Mutations in a minibinder against bacterial demethylmenaquinone methyltransferase

The target is a bacterial demethylmenaquinone methyltransferase: MSNVFPTEKTDTAHLAWEKRWQTEEGRADWLRANEGVSTLIGKFQQAERTRALDIGCGVGRHALAFARAGFETHAIDLSEAGLAQLQESANAGGLNIATHLAPMTELPFESGTFDYVLSFNVIYHGDPTVVQKAISEIARVLKPGGIYQGTMLSKRNSNFGIGREIAPDTWVKDGEDDKNHPHFYCCAAELVDLFDDFELSYLEDKEHRKPGSWHWHMIAEAKQ

The starting design is a 64-residue minibinder: TKRITIEVDADDSLEAAAEAAARARFPGFKIIADPHRRSDDEAVVVIRDPDDGRIRVITYRRRR

The two are predicted to dock like this:
């Protein structure tokens, strides 16, 4: 008998993140842009790339970084609290950022809109079907030759295999705020298969600050 | 992403044989992760080309 019997939606991470964004304490660890993202932004400025999308932007640390760098910036999340905080920060900084309340599985943009799409600690919040749909939407909204930067959870992650497996390689830890919604994990070979519509130019399994928090970091070019 | 399939002799661990074959055939490439066992007779090695940074996928199939 399979131990994976989800009868419910697996794209529920936004409910936990909405709660987190409503308090100053919940926001505190998410205010600085990631160094890898900042590095790639610098390279885009030299290459005259102009449109960027921050998927699952939360309170918008990366969207703010894009806007400061002069990109036409779009940010998308399902959390009203996160988007409200982002607009407040953008207004305070004199930055223009277009925010959208929408799911990663149905991006409200035409095909071929963006030069750069980022999803940092976002798209692995769902089962394989949800994850595949998000990746397909990212590929769709990128211009031919456009760049995706993102993360996925590594099977080296200490949380892999802990809790209930509700779909293939998708786990939930009941009773923990950060982990009480689905998390999908993959190895390198599986990741490359998931991103078959892309040409990967960077892939590294990195341990984040919390011990055991292993994530794949990738940069990829859209083939279409 | 470039994918190729190569046959390998593996009396013991197919993963170990695949890793050794990848190191011998692609000297200087970085192996991104431990080989992934796909089936009884196939293991996958993901490598990075040091010259262009591109990711390559090598399927090592056990020779019959």

All structures and binding outcomes described here are computed predictions, not measurements.

Round 1 makes S13N in the binder, and the calculation has no real preference between it and the starting design. Position 13 lies in a loop where neither serine nor asparagine keeps in contact with the target. The starting design remains the incumbent, the best design so far and the basis for the next mutation.

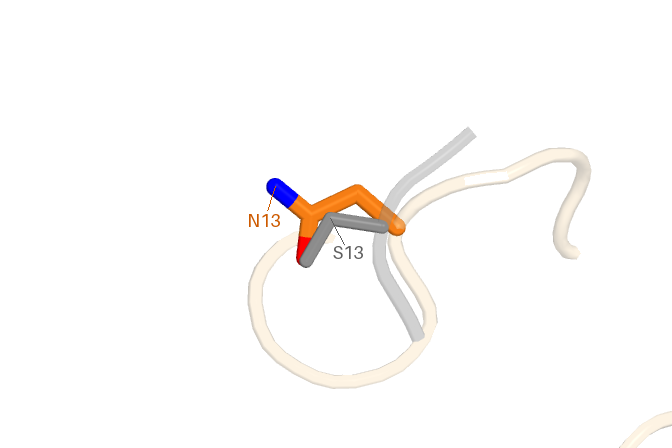
S13N is shown with the old side chain gray and the new one orange; target residues would be blue, but none is close enough to draw. Only one of the repeated predictions is pictured each time, with dashes for its possible hydrogen bonds; the text counts only contacts that most of the models share.

Round 2 makes V57Y, which the calculation favors. On the binder's fourth strand, valine rests against target V192 alone. Tyrosine keeps that contact, extends to A189 and D193 on the same target helix, and forms a hydrogen bond with D193. The likely benefit is that its ring covers more of the helix's nonpolar face while its hydroxyl suits the acidic residue at the edge. V57Y is carried forward.

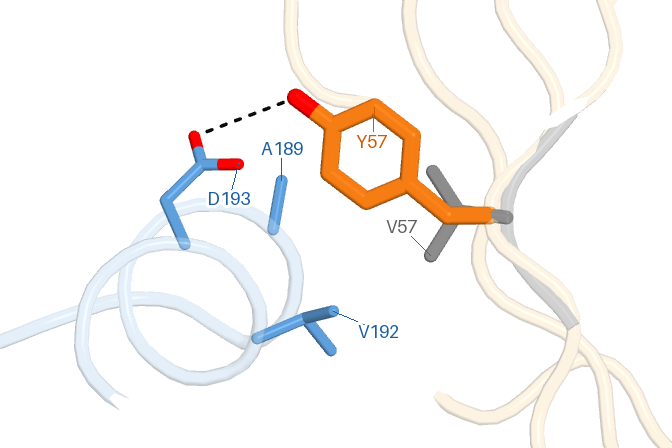
V57Y is shown with target A189, V192 and D193.

Round 3 combines H36F/R54E and is strongly disfavored. In the incumbent, H36 on the second strand lies against target C187 and A189, and R54 on the fourth grazes target E199 and L200. The variant cannot be placed reliably on the target, so its contacts are unknown. Phenylalanine lacks histidine's polar ring atoms, and glutamate could bring a negative charge near target E199, but either mutation might be responsible. Both are dropped.

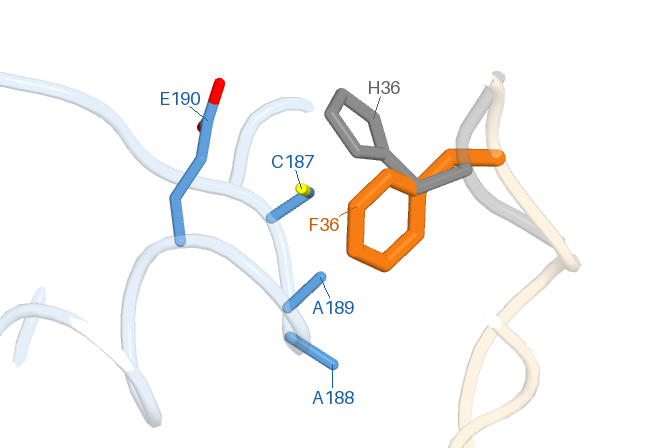
H36F is shown with the variant laid onto the earlier design's pose, beside target C187, A188, A189 and E190.

Round 4 brings E19L/P50A, and the calculation favors the pair. Binder position 19 is in the first helix and position 50 is in a loop, and neither has a lasting target contact before or after. The contacts do not explain the gain, though an effect on the binder's own fold is possible. Both mutations join the incumbent.

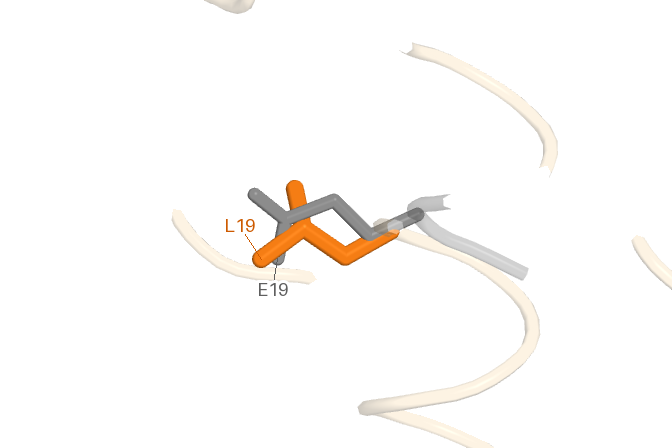
E19L is shown with no target residue near enough to draw.

Round 5 tests K2E, which is disfavored by the calculation. The lysine, in the binder's N-terminal loop, has no regular partner on the target, while the glutamate just brushes target E199. Repulsion between the acids is conceivable, but so faint a contact is weak evidence. The incumbent is unchanged.

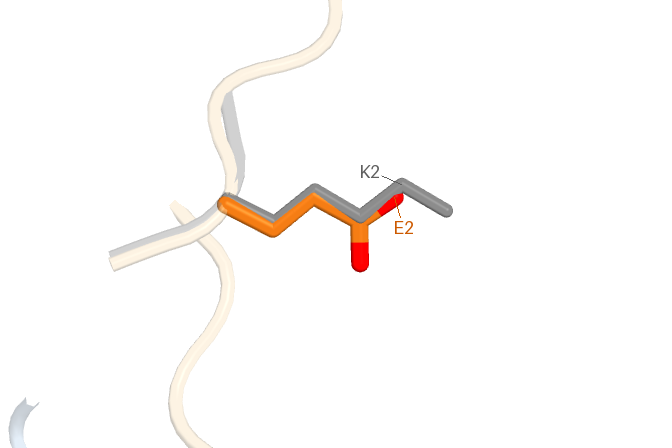
K2E is shown with no target residue within drawing range.

In round 6, A33G/R38K is favored over the incumbent. Binder A33, in a loop, lightly touches target A188 and W216, and glycine retains only the touch on W216. On the second strand, R38 has no persistent contact, whereas K38 forms a salt bridge with target D193. Elsewhere, binder H36 gains contact with target E190, and binder I55 loses its backbone hydrogen bond to target L200. The new charge pair is a plausible source of the gain, although the glycine may also help the binder settle differently. Both mutations are kept.

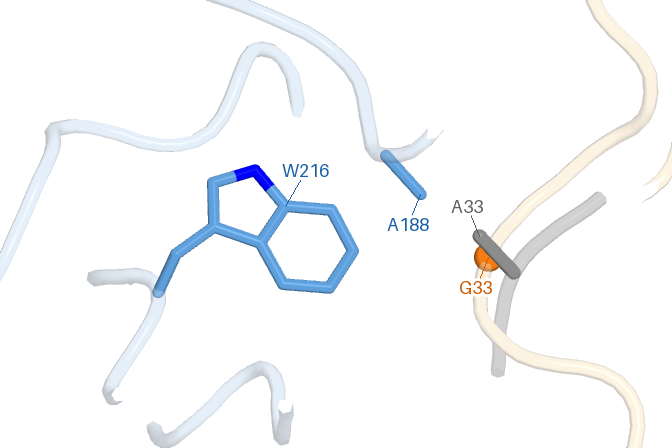
A33G is shown with target A188 and W216.

Round 7 makes K2E/F29S/R61K, a combination the calculation favors. Binder E2 again skims target E199, while loop position 29 and fourth-strand position 61 stay out of steady contact. Binder I55 now also lies against target Y202, which may contribute. Since K2E alone is disfavored in round 5, its cost is either outweighed here or dependent on the surrounding sequence. All three mutations pass into the incumbent, with no individual credit.

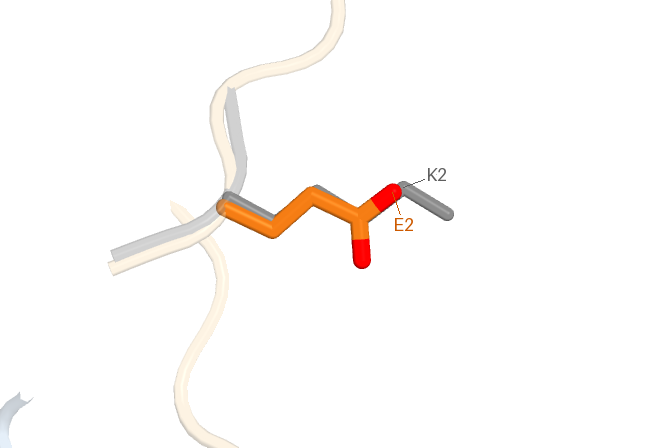
K2E is shown without target residues, as none is close enough.

Round 8 tries R56K, and the calculation is indifferent. Although it sits between I55 and Y57 on the binder's fourth strand, position 56 does not engage the target with either side chain. This fits the way neighboring side chains point to opposite faces of a strand. The incumbent keeps R56.

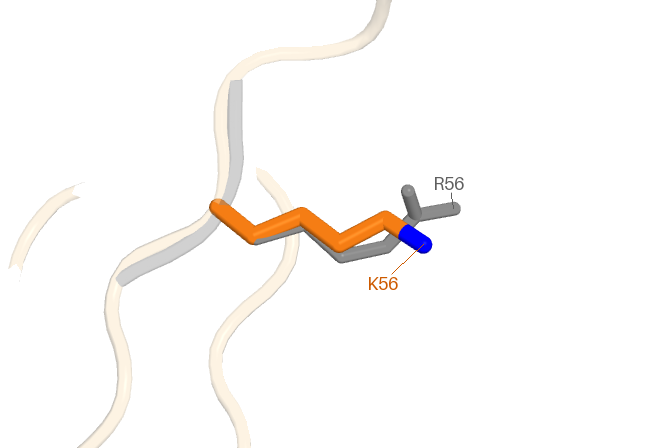
R56K is shown with no target residue near enough to include.

Round 9 introduces D11G/D34E/D51N, which is neither favored nor disfavored. All three are binder loop positions without a stable target contact in either form. Binder R48 picks up a hydrogen bond to the backbone of target S201, but this brings no evident advantage, and the mutations are set aside.

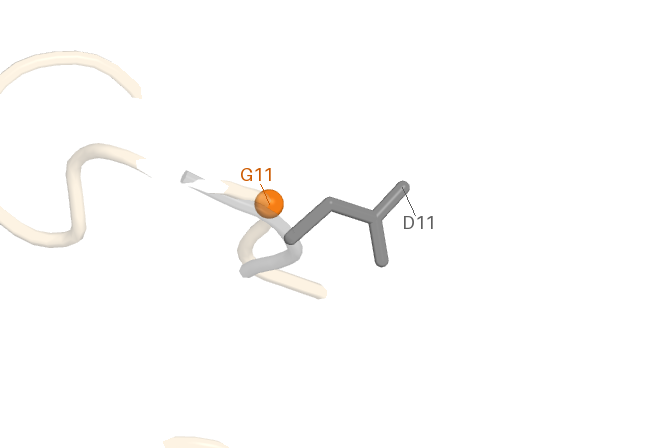
D11G is shown with no target residue in range.

Round 10 pairs R3K/V46L, and the calculation disfavors the result. On the binder's first strand, K3 makes the same salt bridges to target D193 and D196 as R3. On the third strand, L46 meets target A188, A189 and V192, just as V46 does. With the partners unchanged, the contacts give no clear reason for the loss. Leucine may be too bulky for a close fit against the helix, or lysine may span the acids less well than arginine's broad guanidinium group. Neither is retained.

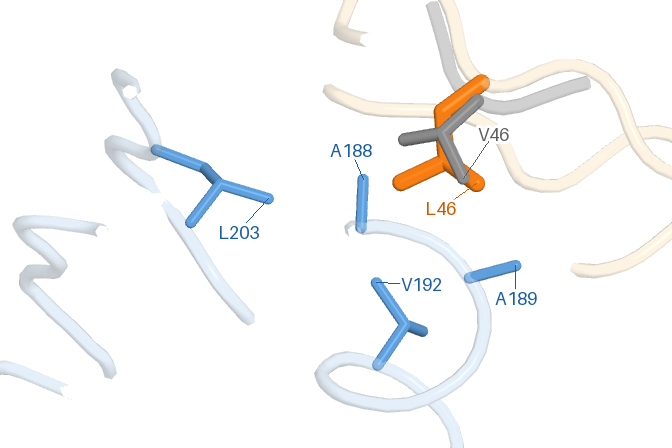
V46L is shown with target A188, A189, V192 and L203.

In round 11, T1I/R48H is strongly disfavored by the calculation. Binder T1 rests on target V192 and ties into the adjacent target strand, with hydrogen bonds from its backbone to F198 and E199 and another to the backbone of L200. Isoleucine keeps the V192 contact and the E199 bond and adds packing against L200, but loses the bonds to F198 and L200. On the binder's third strand, position 48 merely trades a glancing contact with target Y202 for one with S201. The lost hydrogen bonds look like the more probable cause, though T1I is not tested alone. The incumbent stands.

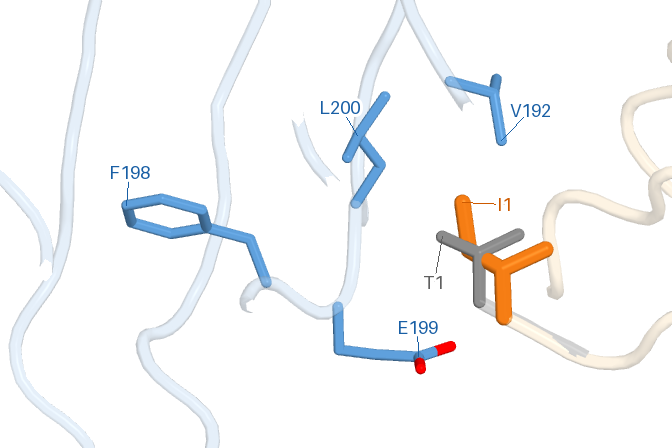
T1I is shown with target V192, F198, E199 and L200.

Round 12 makes A24E/R37K, which comes out about level with the incumbent. Binder position 24 in the first helix and position 37 on the second strand hold no steady target contact before or after, so the added acid and the exchanged base have no apparent partner. Neither is adopted.

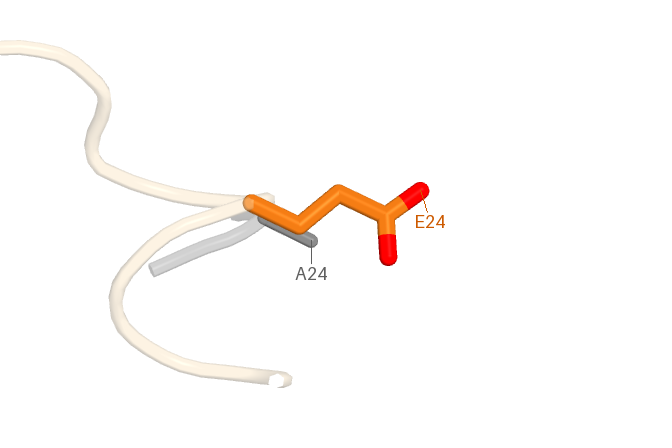
A24E is shown with no target residue close enough to appear.

Round 13 tests H36Q alone, and the calculation disfavors it. The binder's histidine lies against target C187, A189 and E190 at the start of the helix, and glutamine keeps C187 and A189 but loses E190. Glutamine is also polar, so polarity alone seems insufficient, and the flat imidazole ring may fit this spot better than a flexible amide. H36 stays.

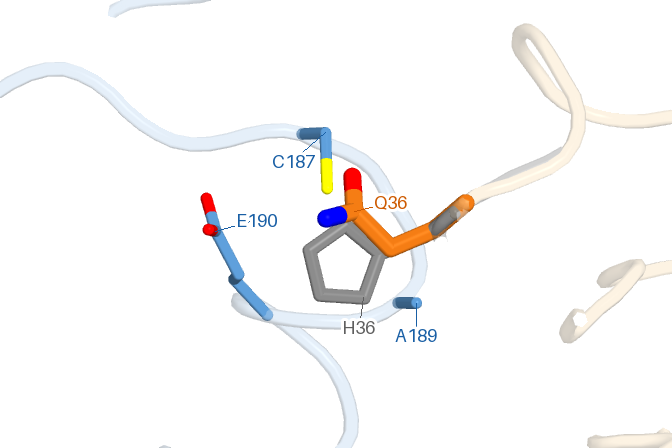
H36Q is shown with target C187, A189 and E190.

With A24E/R25H in round 14, the calculation leans neither way. These neighbors in the binder's first helix make no sustained target contact in either version. The hydrogen bond from binder R48 to the backbone of target S201 appears as in round 9, again without a predicted benefit. The incumbent is retained.

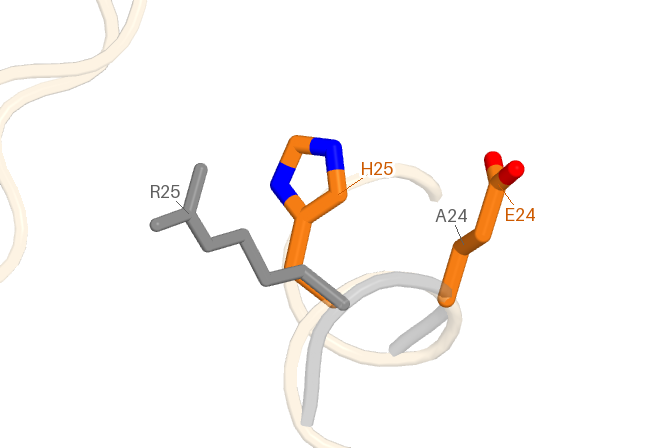
A24E and R25H are shown with no target residue near enough to draw.

Round 15 combines R37K/D51N and is neither favored nor disfavored. The binder's strand position 37 and loop position 51 remain without steady target partners, in keeping with the neutral rounds that include each mutation in other company. They are not carried forward.

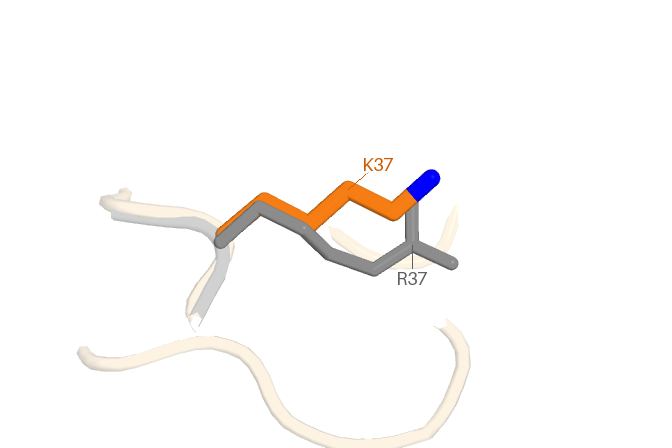
R37K is shown with no target residue within drawing distance.

Round 16 makes V46A, which the calculation strongly disfavors. Binder V46 sits against target A188, A189 and V192, and with alanine there the prediction yields no dependable bound arrangement. The target's alanines offer little side chain of their own, so the binder probably has to supply the nonpolar bulk that fills this space. Because the mutation is made alone, the loss can be assigned to position 46, and valine remains.

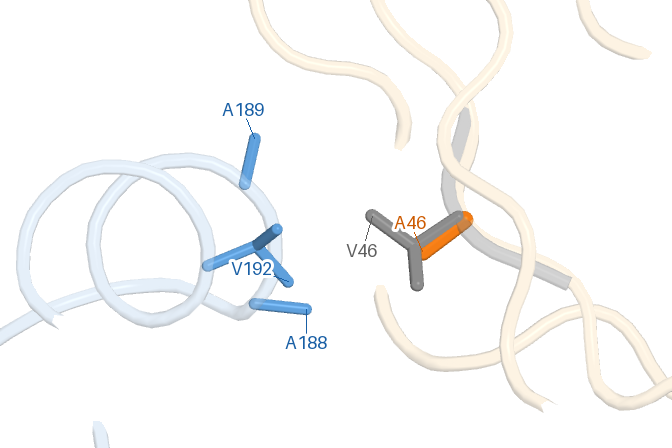
V46A is shown with the variant laid onto the earlier design's pose, beside target A188, A189 and V192.

In round 17, R54Y/Y57S is disfavored by a wide margin. Binder R54 by now forms a salt bridge with target E199, which tyrosine replaces with packing against E199 and S201. Serine at binder position 57 gives up the tyrosine's coverage of target A189, V192 and D193 and its hydrogen bond to D193, leaving only a faint touch on V192. The salt bridge from binder K38 to target D193 also disappears, and the return of the backbone bond between binder I55 and target L200 does not compensate. Round 2 suggests that losing Y57 matters, but R54Y may share the cost. Both are discarded.

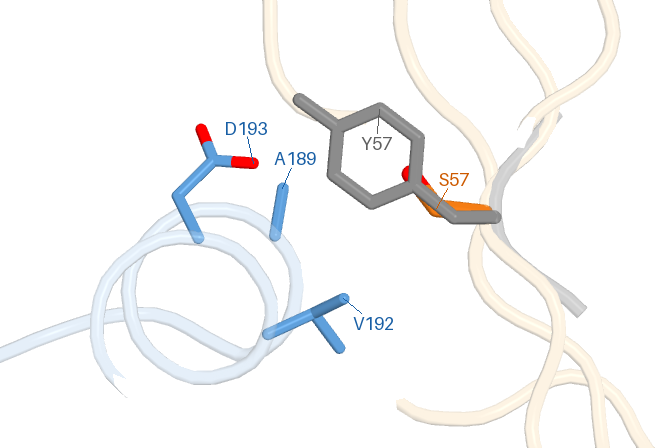
Y57S is shown with target A189, V192 and D193.

Round 18 introduces I32W/H36E/I55F, and the calculation strongly disfavors the set. At binder loop position 32, tryptophan keeps isoleucine's contacts with target L203 and W216 and adds A188. Binder F55 likewise keeps target L200, Y202 and L203 and adds S201. Binder E36 still meets target C187 and A189, but places its negative charge close to E190. Elsewhere, binder K30 gains a salt bridge with target E204, while binder T1 loses its hydrogen bond to the backbone of target L200. Charge repulsion and displacement by the larger rings are both reasonable explanations, and this round cannot separate them. None of the mutations is kept.

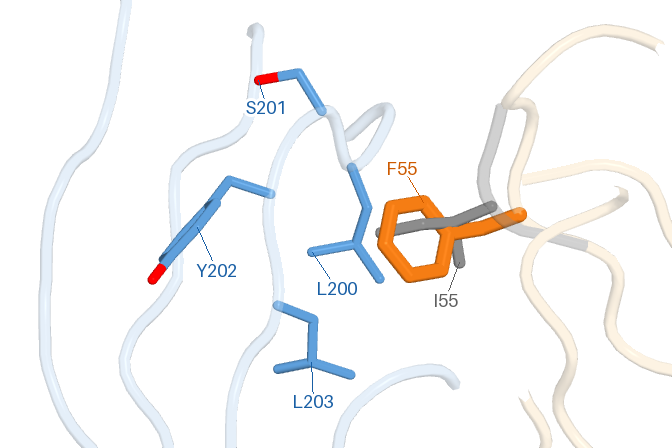
I55F is shown with target L200, S201, Y202 and L203.

The best design overall is the incumbent from round 7, which carries K2E/E19L/F29S/A33G/R38K/P50A/V57Y/R61K. The calculation strongly favors it over the starting design and predicts its interface with confidence.

Its sequence is: TERITIEVDADDSLEAAALAAARARFPGSKIIGDPHRKSDDEAVVVIRDADDGRIRYITYKRRR

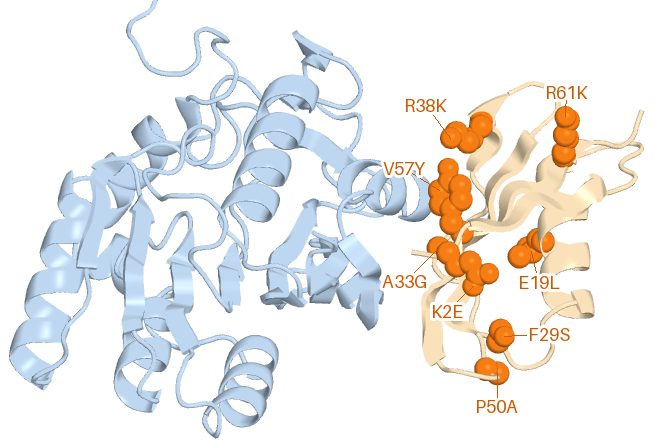
The final complex is shown with the target pale blue, the binder pale orange and the side chains that differ from the start as orange spheres.

Against this target, the predictions favor a binder that covers the nonpolar helix face at A188, A189 and V192 and meets the nearby acids with polar or positive groups. Binder V44 rests on target A189, and binder V46 spans that face, where a medium-sized branched side chain appears to suit. Tyrosine is preferred to valine at binder position 57, adding both coverage and a hydrogen bond. Around this patch, the favored design has binder R3 paired with target D193 and D196, binder K38 paired with D193, and binder H36 against target C187, A189 and E190.

Along the target's strands, the favored arrangement uses a small hydrogen-bonding residue, binder T1, at target F198 through L200, and a positive one, binder R54, at target E199. Aliphatic binder residues I32 and I55 together cover target L200, Y202, L203 and W216. These preferences rest on combined mutations and are less certain than those at binder positions 36, 46 and 57.

The predictions argue most directly against shrinking binder V46 to alanine or replacing H36 with glutamine. Less directly, they warn against an acid facing target E190, against shrinking binder Y57, and against trading the hydrogen bonds of binder T1 for more hydrophobic bulk. Mutations away from the interface are mostly neutral, though some are favored for reasons the contacts do not reveal, and added contacts alone do not ensure better predicted binding.